Sequence variants of a minibinder against arginase from an unclassified Helicobacter

The target is arginase from an unclassified Helicobacter, possibly only one domain of the protein.

Target sequence: MSLQIVGIYSDIAASKRGAAKGVDVLMGLLQKSYSAMVEKEIKIINNRNPKAEKASYAKNIQEIYDFFKDDLIPKMKNVFQEKSFPLIFSGDHSSALGTIQALKSSYPQKSIAIVWIDAHSDIHTPYDSSSGNIHGMPLGGVVNVAKSGENILDKNIENQWEKLCTLGGDGEIKPQNIVYIGTRSMEKSERDIIKKFNIPLYQVSQIRKDTVGSIDKIISYLDFVDMVYLSVDIDVLDGKIFTSTGVRENNGLYPDELDKCIKLIIEGLNQKLVAVEFTEFNPTLEDSNHNRDNEVLLNIITNTIDSLKKLFP

Starting minibinder sequence: DDDDEDSPGTITVDPANFDGDPEALAEFVRSKIARRREQLAERGDDSPLEVVPRYDPEGELEEIFIRVVN

Modelled complex:
Amino acid sequence: MSLQIVGIYSDIAASKRGAAKGVDVLMGLLQKSYSAMVEKEIKIINNRNPKAEKASYAKNIQEIYDFFKDDLIPKMKNVFQEKSFPLIFSGDHSSALGTIQALKSSYPQKSIAIVWIDAHSDIHTPYDSSSGNIHGMPLGGVVNVAKSGENILDKNIENQWEKLCTLGGDGEIKPQNIVYIGTRSMEKSERDIIKKFNIPLYQVSQIRKDTVGSIDKIISYLDFVDMVYLSVDIDVLDGKIFTSTGVRENNGLYPDELDKCIKLIIEGLNQKLVAVEFTEFNPTLEDSNHNRDNEVLLNIITNTIDSLKKLFP
Amino acid sequence: DDDDEDSPGTITVDPANFDGDPEALAEFVRSKIARRREQLAERGDDSPLEVVPRYDPEGELEEIFIRVVN
């Protein structure tokens, strides 16, 4: 098995633009360090650049839909049908709603689970989001269980949301097929969904106390699924340590803790692992330590590649 | 959930994430207050925020809510 690098250049679903440029930085860092290891590079460009909406429960949803429909989902279906393993760098986390739909569409008879390493649960929908930023909604869209909520949506927004969530077909991924790691920042509506469906969540303190034991439980929990999508939002790192991300959260994982989690997950899932994604790296933020953050990211991604290559010699 | 606050997006904080470190918990709560204040300010909303602890039947801190006062 060989490795393919997929860059998804979209950040129009985030509160702050710039993470699409983060994709280029990540691709460039790999070229300097691992040019011989990159068998294939695929760039999926979002040229849509809408102005920020101030009072929408689903900001930029039409442009996100057009990108998913015309560019992202078709190209990711091709990626998942190739023999090479996709290492995905995306701008904002909304792209996971598209990539997971492409995975589901490519393998409609396979059960899919998602390991979500993130400070945030990203299980909002327009029915309950305070901000309307769709990068907080990819898992809300993937599971698509909310049909009402605190926000009163006009019918146009309801229809656009449903269309966005069904681009990959009418199949569903059950909420119980999500496992959270490091998630610590949420609103009551998100916590209530997690409790309602008993979605496993491994806190930073649990990981820190017993990393191996926690990951072993996750692997056992996922034993009966066919395929696992691993998504790593870099904002799972402690916001005091890693600052090149749009929504920093204190009390996160340290880089060596994240590195160990990823390594153990790759080893434990083995052939069930079908993709690894890194997202939400924003190198354009004026108040961030770019040089330190680039070194942290390069080290984590380097170790991830080494783990993946050992899995597929 | 008509019984809950009408304020959008009550923030929840799980104290178990900070096992044995009350200073880290307090700092995290202050960071959430600061960010929510910024979000409200963008809308011209200066409504006060309150921090509401919730305890289990045994008296242990179970959850902290941060919400708009109305």
């Amino acid at each position: 098995m060989s490795l393919q690098i997929v860059g998804i250049y979209s950040d129009i679903a985030a509160s702050k633009r710039g993470a699409a440029k983060g994709v280029d930085v990540l691709m460039g860092l790999l070229q300097k360090s691992y040019s011989a290891m990159v068998e294939k590079e695929i760039k999926i460009i979002n040229n849509r650049n809408p102005k920020a909406e101030k009072a929408s429960y689903a900001k930029n949803i039409q442009e996100i839909y057009d990108f998913f429909k015309d560019d992202l989902i078709p190209k990711m279906k091709n990626v998942f049908q190739e023999k090479s393993f996709p290492l995905i760098f995306s701008g904002d986390h909304s792209s996971a709603l598209g990539t997971i739909q492409a995975l589901k569409s490519s393998y409609p008879q396979k059960s899919i689970a998602i390991v979500w390493i993130d400070a945030h649960s990203d299980i909002h929908t327009p029915y309950d989001s305070s901000s309307g930023n769709i990068h907080g909604m990819p898992l809300g869209g993937v599971v698509n269980v909310a049909k009402s909520g605190e926000n009163i949506l006009d019918k146009n927004i309801e229809n656009q949301w449903e269309k966005l969530c069904t681009l990959g077909g009418d199949g569903e991924i059950k909420p119980q097929n999500i496992v959270y790691i490091g998630t610590r920042s949420m609103e009551k509506s998100e916590r209530d969904i997690i409790k309602k469906f008993n979605i496993p969540l491994y806190q930073v303190s649990q990981i820190r106390k017993d990393t191996v034991g926690s990951i072993d439980k996750i692997i056992s929990y996922l034993d009966f699924v066919d395929m696992v999508y691993l998504s790593v939002d870099i904002d799972v790192l402690d916001g005091k340590i890693f600052t090149s991300t749009g929504v920093r959260e204190n009390n996160g994982l340290y880089p060596d803790e994240l590195d160990k989690c990823i390594k153990l997950i790759i080893e434990g899932l083995n052939q069930k692992l079908v993709a690894v994604e890194f997202t939400e790296f924003n190198p354009t933020l004026e108040d961030s330590n770019h040089n330190r953050d680039n070194e942290v990211l390069l080290n984590i991604i380097t170790n991830t590649i080494d783990s993946l290559k050992k899995l597929f010699p | 959930d008509d019984d809950d606050e009408d304020s959008p997006g009550t923030i929840t904080v799980d104290p178990a994430n900070f096992d044995g470190d009350p200073e880290a918990l307090a700092e995290f709560v202050r960071s959430k207050i600061a960010r929510r204040r910024e979000q409200l300010a963008e809308r011209g909303d200066d409504s006060p925020l309150e921090v509401v602890p919730r305890y289990d039947p045994e008296g242990e801190l179970e959850e902290i809510f941060i919400r708009v006062v109305n």

All structures and changes in binding described here were computed; none was measured.

1. The first variant, Phe18→Leu + Glu27→Met, was predicted to be strongly damaging, and the starting design remained the parent. In the parent, Phe18, in a binder loop, packed against the target's Asn251, while Glu27, on helix 1, formed a salt bridge with the target's Lys240. The variant could not be placed reliably on the target. Methionine carries no charge and cannot replace the salt bridge, which may account for part of the loss, but the two mutations were not separated.

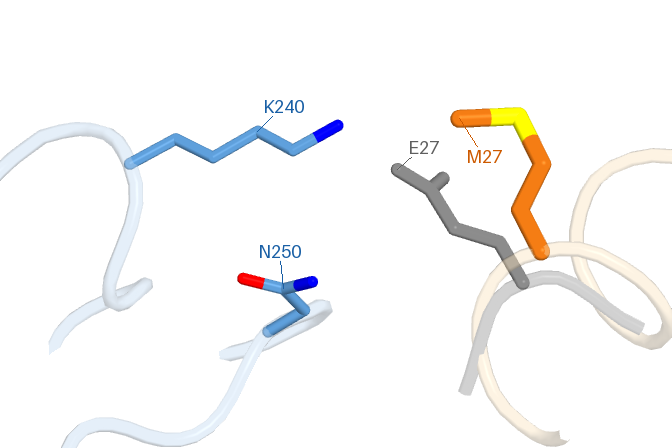
Close-up of Glu27→Met with target residues Lys240 and Asn250; the old side chain is gray, the new one orange and the target blue. Dashes in these pictures mark polar contacts in a single prediction; only those that persist from model to model count as bonds in the text.

2. Thr10→Lys + Asn17→Thr followed, with a large predicted loss of affinity; the parent was kept. Both positions lie in binder loops. Thr10 paired backbone to backbone with the target's Lys188 and also packed against it, and the backbone of Asn17 hydrogen-bonded to the target's Gln203. No dependable pose was found for the variant. A lysine at position 10 would bring a second positive charge close to Lys188, a likely source of repulsion, though the share due to Asn17→Thr is unknown.

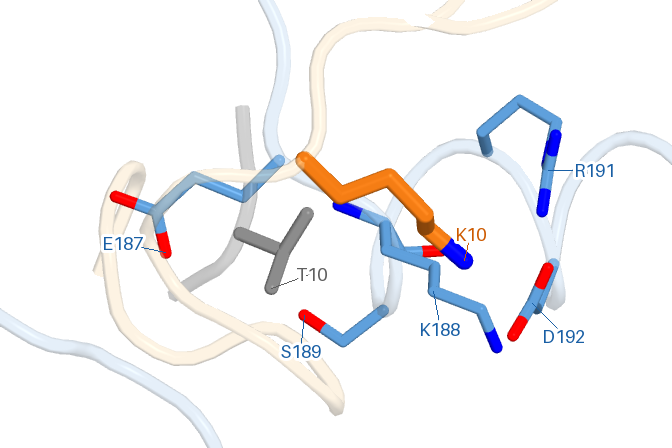
Close-up of Thr10→Lys, with the variant laid onto the earlier design's pose, near target residues Glu187, Lys188, Ser189, Arg191 and Asp192.

3. For Phe18→Tyr + Arg54→Lys, predicted affinity was far lower than for the parent, which was retained. Phe18 packed against the target's Asn251, whereas Arg54, on strand 2, had no steady contact with the target. The model did not settle on a trustworthy pose. Tyrosine keeps the aromatic ring but adds a polar hydroxyl, which may be poorly accommodated here; the pairing with Arg54→Lys leaves that uncertain.

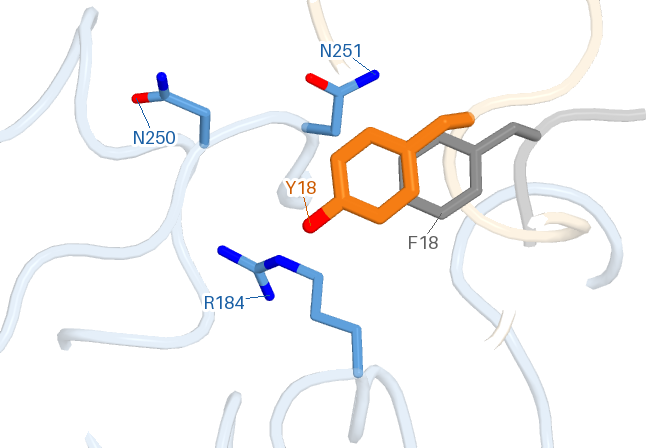
Close-up of Phe18→Tyr with target residues Arg184, Asn250 and Asn251.

4. The variant Thr10→Ser + Lys32→Val was also expected to reduce affinity greatly, so the parent did not change. Lys32, on helix 1, hydrogen-bonded to the target's Ser185 and formed a salt bridge with its Glu249. Thr10 made the backbone pairing and packing with Lys188 described above. Placement of the variant was again unreliable. Valine's side chain can form neither a hydrogen bond nor a salt bridge, a plausible reason for the loss, while the effect of the milder change to serine cannot be isolated.

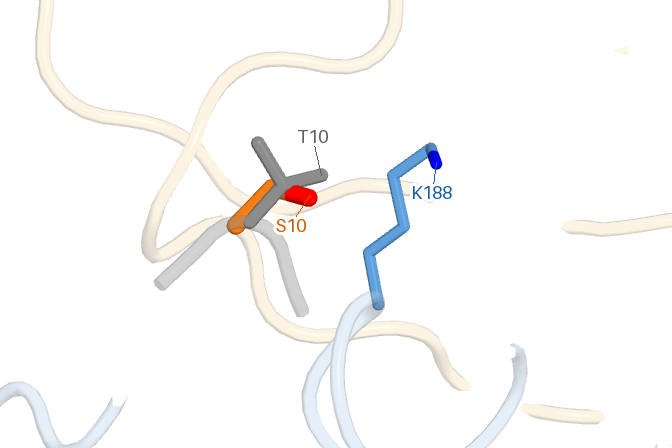
Close-up of Thr10→Ser with target residue Lys188.

5. Ser7→Pro alone gave a predicted gain and became the new parent. Position 7, in the loop near the binder's N-terminus, had no steady target contact before or after the mutation. The changes appeared around it: Asp6 now packed against the target's Lys188, Pro8 packed against Glu150, and the side chain of Arg43 hydrogen-bonded to the backbone of Ser130. Because proline restricts the backbone, it may have steadied the loop in a favorable shape.

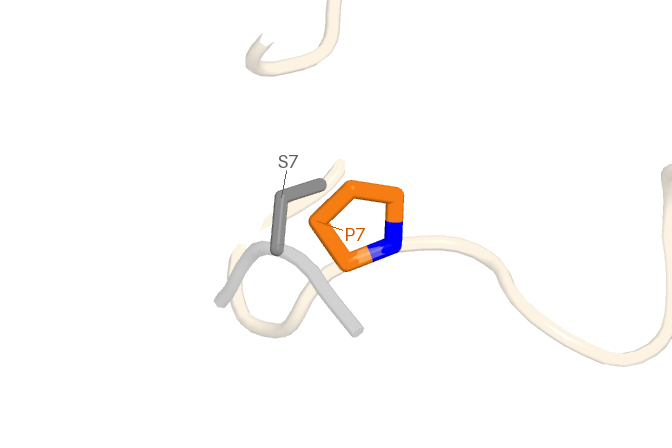
Close-up of Ser7→Pro, where no target residue is close enough to be drawn.

6. Asp14→Phe + Lys32→Arg was predicted to be severely damaging relative to the parent, which stood. In its loop, Asp14 hydrogen-bonded to the target's Gln203; Lys32 made its usual contacts with Ser185 and Glu249. The variant had no credible predicted pose. Arginine preserves the positive charge at position 32, but phenylalanine's side chain cannot hydrogen-bond to Gln203, so the change at position 14 is the likelier cause, though this remains unproven.

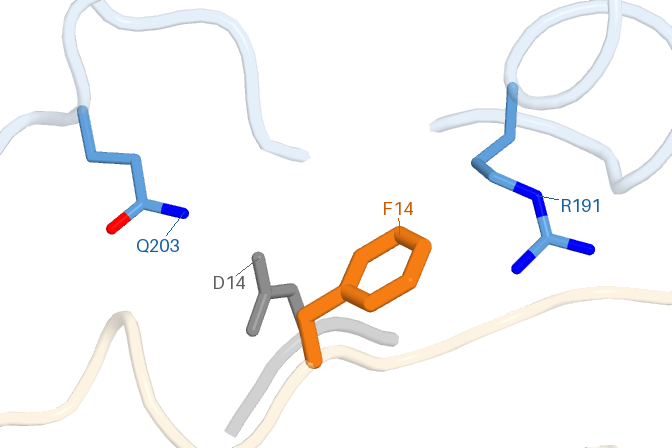
Close-up of Asp14→Phe, with the variant laid onto the earlier design's pose, near target residues Arg191 and Gln203.

7. With Glu5→Gln + Thr12→Val, predicted affinity was higher, and both mutations were carried into the new parent. Position 5, in the N-terminal loop, had no steady target contact in either form. On strand 1, position 12 kept its backbone pairing with the target's Met186, but its packing narrowed from Met186, Lys188 and Arg191 to Lys188 alone. These contacts do not explain the gain, and it cannot be assigned to either mutation.

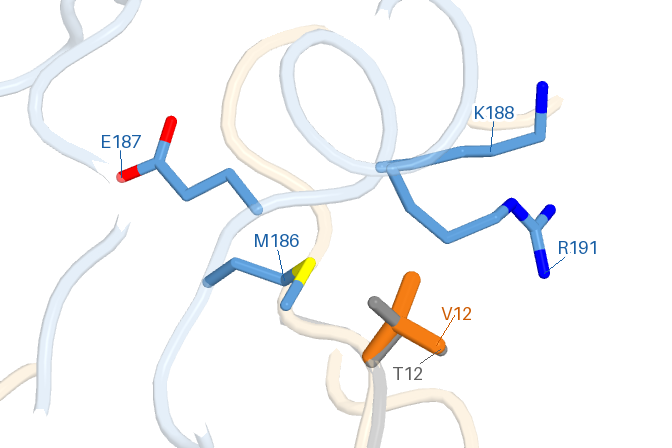
Close-up of Thr12→Val with target residues Met186, Glu187, Lys188 and Arg191.

8. The single mutation Gly9→Ile brought a large predicted loss, leaving the parent in place. Gly9, in the loop before strand 1, had only light contact with the target's Ser130 and Glu187. Isoleucine packed more firmly against Ser130, yet the variant fared far worse. The listed contacts offer no reason for this.

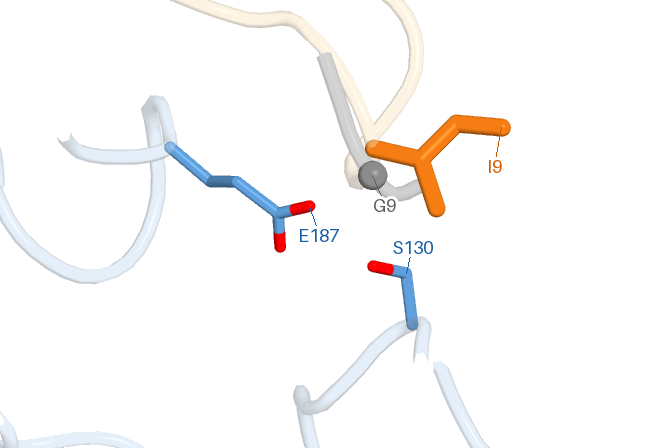
Close-up of Gly9→Ile with target residues Ser130 and Glu187.

9. Asp6→Val + Phe65→Glu was predicted to be advantageous, and the variant became the parent. Asp6 had packed against the target's Lys188; Val6 instead packed against Tyr57, Asp128, Ser129 and Ile152. Nearby, the backbones of Asp3 and Asp4 gained hydrogen bonds to Tyr57, and Gln5 packed against Ala55, while Pro8 lost its contact with Glu150. On strand 3, Phe65 had packed against Lys188, which Glu65 scarcely touched. Nonpolar valine probably suits the surface offered by Tyr57 and Ile152, although the gain belongs to the pair.

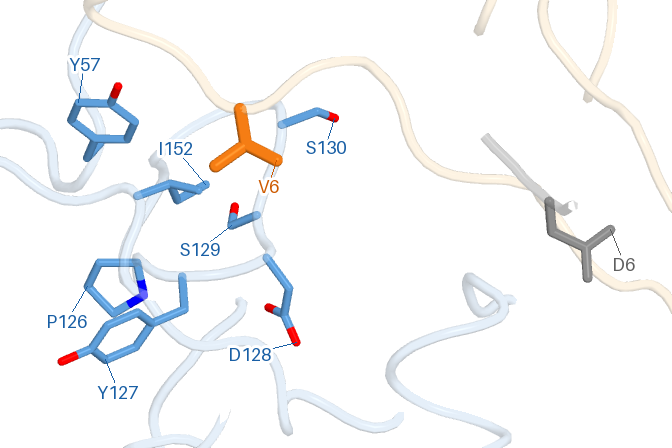
Close-up of Asp6→Val, with the old binder laid onto the new pose, near target residues Tyr57, Pro126, Tyr127, Asp128, Ser129, Ser130 and Ile152.

10. Gly9→Ile + Glu42→Asp produced no appreciable predicted change, and the parent was kept. Ile9 packed against the target's Ser130, and Asp42, on helix 1, lightly touched Lys54, where Glu42 had made no steady contact. The binder shifted on the target. The N-terminal contacts of Asp3 and Asp4 with Tyr57 and of Gln5 with Ala55 disappeared, but Asn17 gained packing and a side-chain hydrogen bond to the backbone of Arg184, and Arg35 packed against Val247. These gains may have offset the losses.

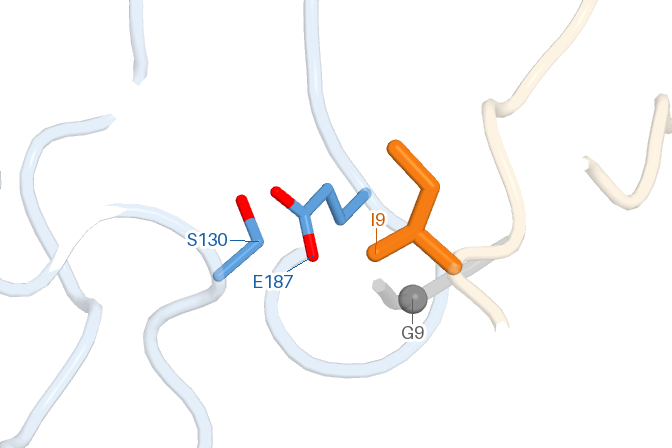
Close-up of Gly9→Ile with target residues Ser130 and Glu187.

11. Lys32→His + Glu42→Asp was predicted to be tolerated, with affinity about equal to that of the parent, which remained. His32 kept a hydrogen bond to the target's Glu249 but lost the one to Ser185 and the salt bridge. Position 42 had no steady contact in either form. Histidine is polar and can still hydrogen-bond, which may explain why the pair was accepted.

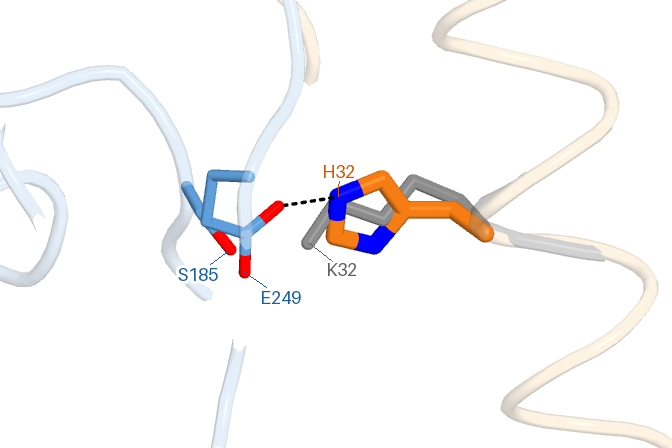
Close-up of Lys32→His with target residues Ser185 and Glu249.

12. Predicted affinity was essentially unchanged for Ser31→Thr + Lys32→His, and the parent was not replaced. Both residues are on helix 1. Position 31 brushed the target's Asn250 as either serine or threonine, two small hydroxyl-bearing side chains. His32 again hydrogen-bonded to Glu249 only. The backbone hydrogen bond from Asp3 to Tyr57 was lost without a clear predicted cost.

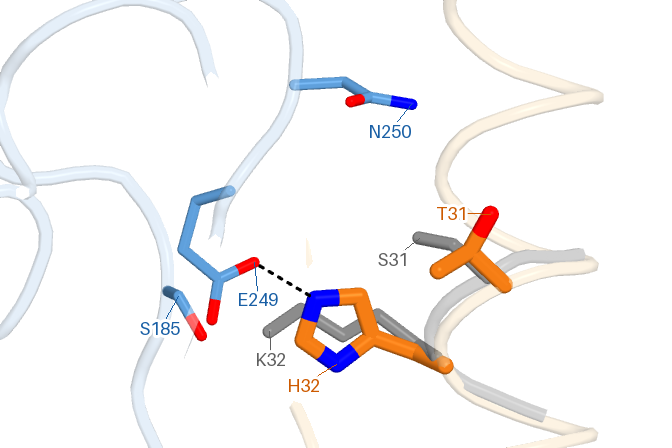
Close-up of Lys32→His and Ser31→Thr with target residues Ser185, Glu249 and Asn250.

13. Gly9→Ile + Arg30→Glu was likewise expected to leave affinity about the same; the parent stayed. Ile9 packed against Ser130, and position 30, on helix 1, had no steady contact despite its reversed charge. The pose shifted, with the N-terminal contacts to Ala55 and Tyr57 lost. Asn17 again engaged Arg184, and Glu63, on strand 3, packed against Lys188, so new contacts may have balanced the old.

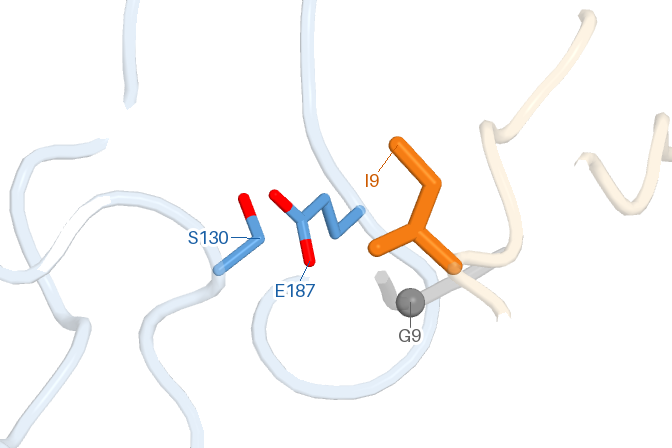
Close-up of Gly9→Ile with target residues Ser130 and Glu187.

14. Gln39→Asp, made alone, was predicted to be damaging, and the parent was retained. Position 39, on helix 1, had no steady target contact as either residue. The variant nevertheless lost the contacts of Asp3 and Asp4 with Tyr57 and of Gln5 with Ala55. Those losses are consistent with weaker predicted binding, but how a mutation away from the interface caused them is not evident.

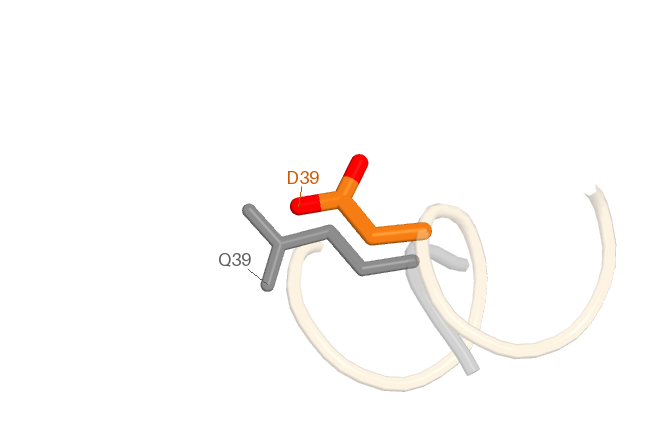
Close-up of Gln39→Asp, where no target residue is close enough to be drawn.

15. Gly9→Ile + Lys32→His showed no meaningful predicted gain or loss, and the parent was unchanged. Ile9 packed against Ser130, while His32 now hydrogen-bonded to Ser185 rather than Glu249. In a shifted pose, the N-terminal contacts were lost, Asn17 packed against Arg184, Glu27 hydrogen-bonded to Asn250, and Phe28 packed against Ser185. The new contacts may have compensated for those lost.

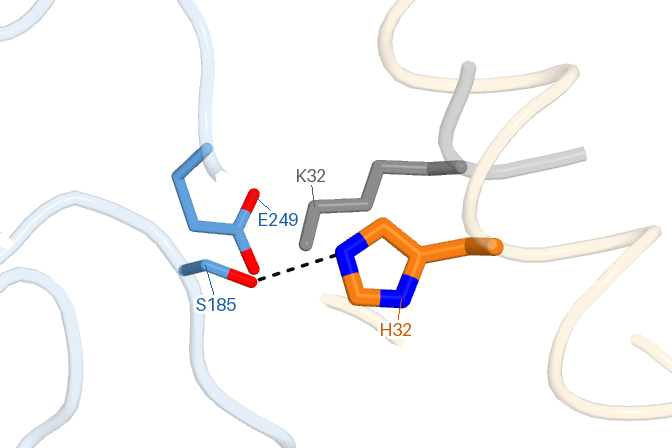
Close-up of Lys32→His with target residues Ser185 and Glu249.

The best design was the variant from trial 9, which carries Glu5→Gln + Asp6→Val + Ser7→Pro + Thr12→Val + Phe65→Glu. It showed a large predicted gain over the starting design.

Final minibinder sequence: DDDDQVPPGTIVVDPANFDGDPEALAEFVRSKIARRREQLAERGDDSPLEVVPRYDPEGELEEIEIRVVN

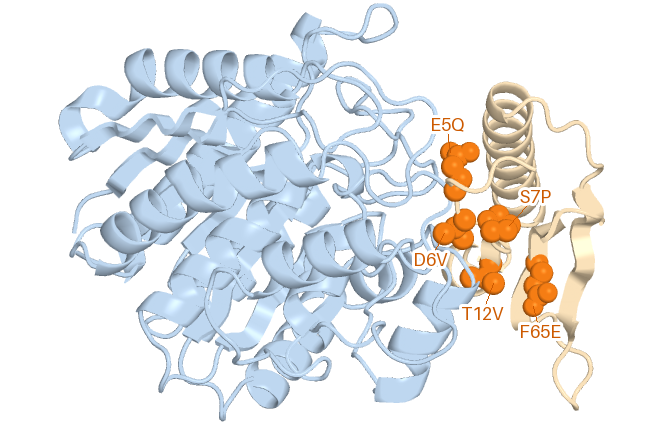
The whole final complex, with the target pale blue, the binder pale orange and the side chains that differ from the start shown as orange spheres.

The predictions favor a binder that meets this target along two surfaces. The N-terminal loop and strand 1 cover the first. Here a nonpolar side chain at position 6 faces Tyr57 and Ile152, proline is favored at position 7, and positions 10 and 12 pair through their backbones with Lys188 and Met186. Valine at position 12 fits a favorable variant, though its own share is unknown. Asp14 supplies a polar contact to Gln203, and Phe18 packs against Asn251; every variant that changed either was strongly unfavorable, but always alongside another mutation.

Helix 1 covers the second surface, mainly with charge. Glu27 faces Lys240, Arg35 faces Glu249, and Arg36 faces Glu187. Position 32 appears to need a side chain that can hydrogen-bond to Ser185 or Glu249: histidine was tolerated in two pairs on the final background and a third with Gly9→Ile, whereas valine appeared only in a failed pair.

The predictions advise against added positive charge beside Lys188 and against uncharged replacements for Glu27, both with the doubt that paired mutations bring. Isoleucine at position 9 depends on context: it was harmful alone before Asp6→Val + Phe65→Glu, yet neutral in pairs afterward. Gln39 is best left alone, since even a position without target contact can matter.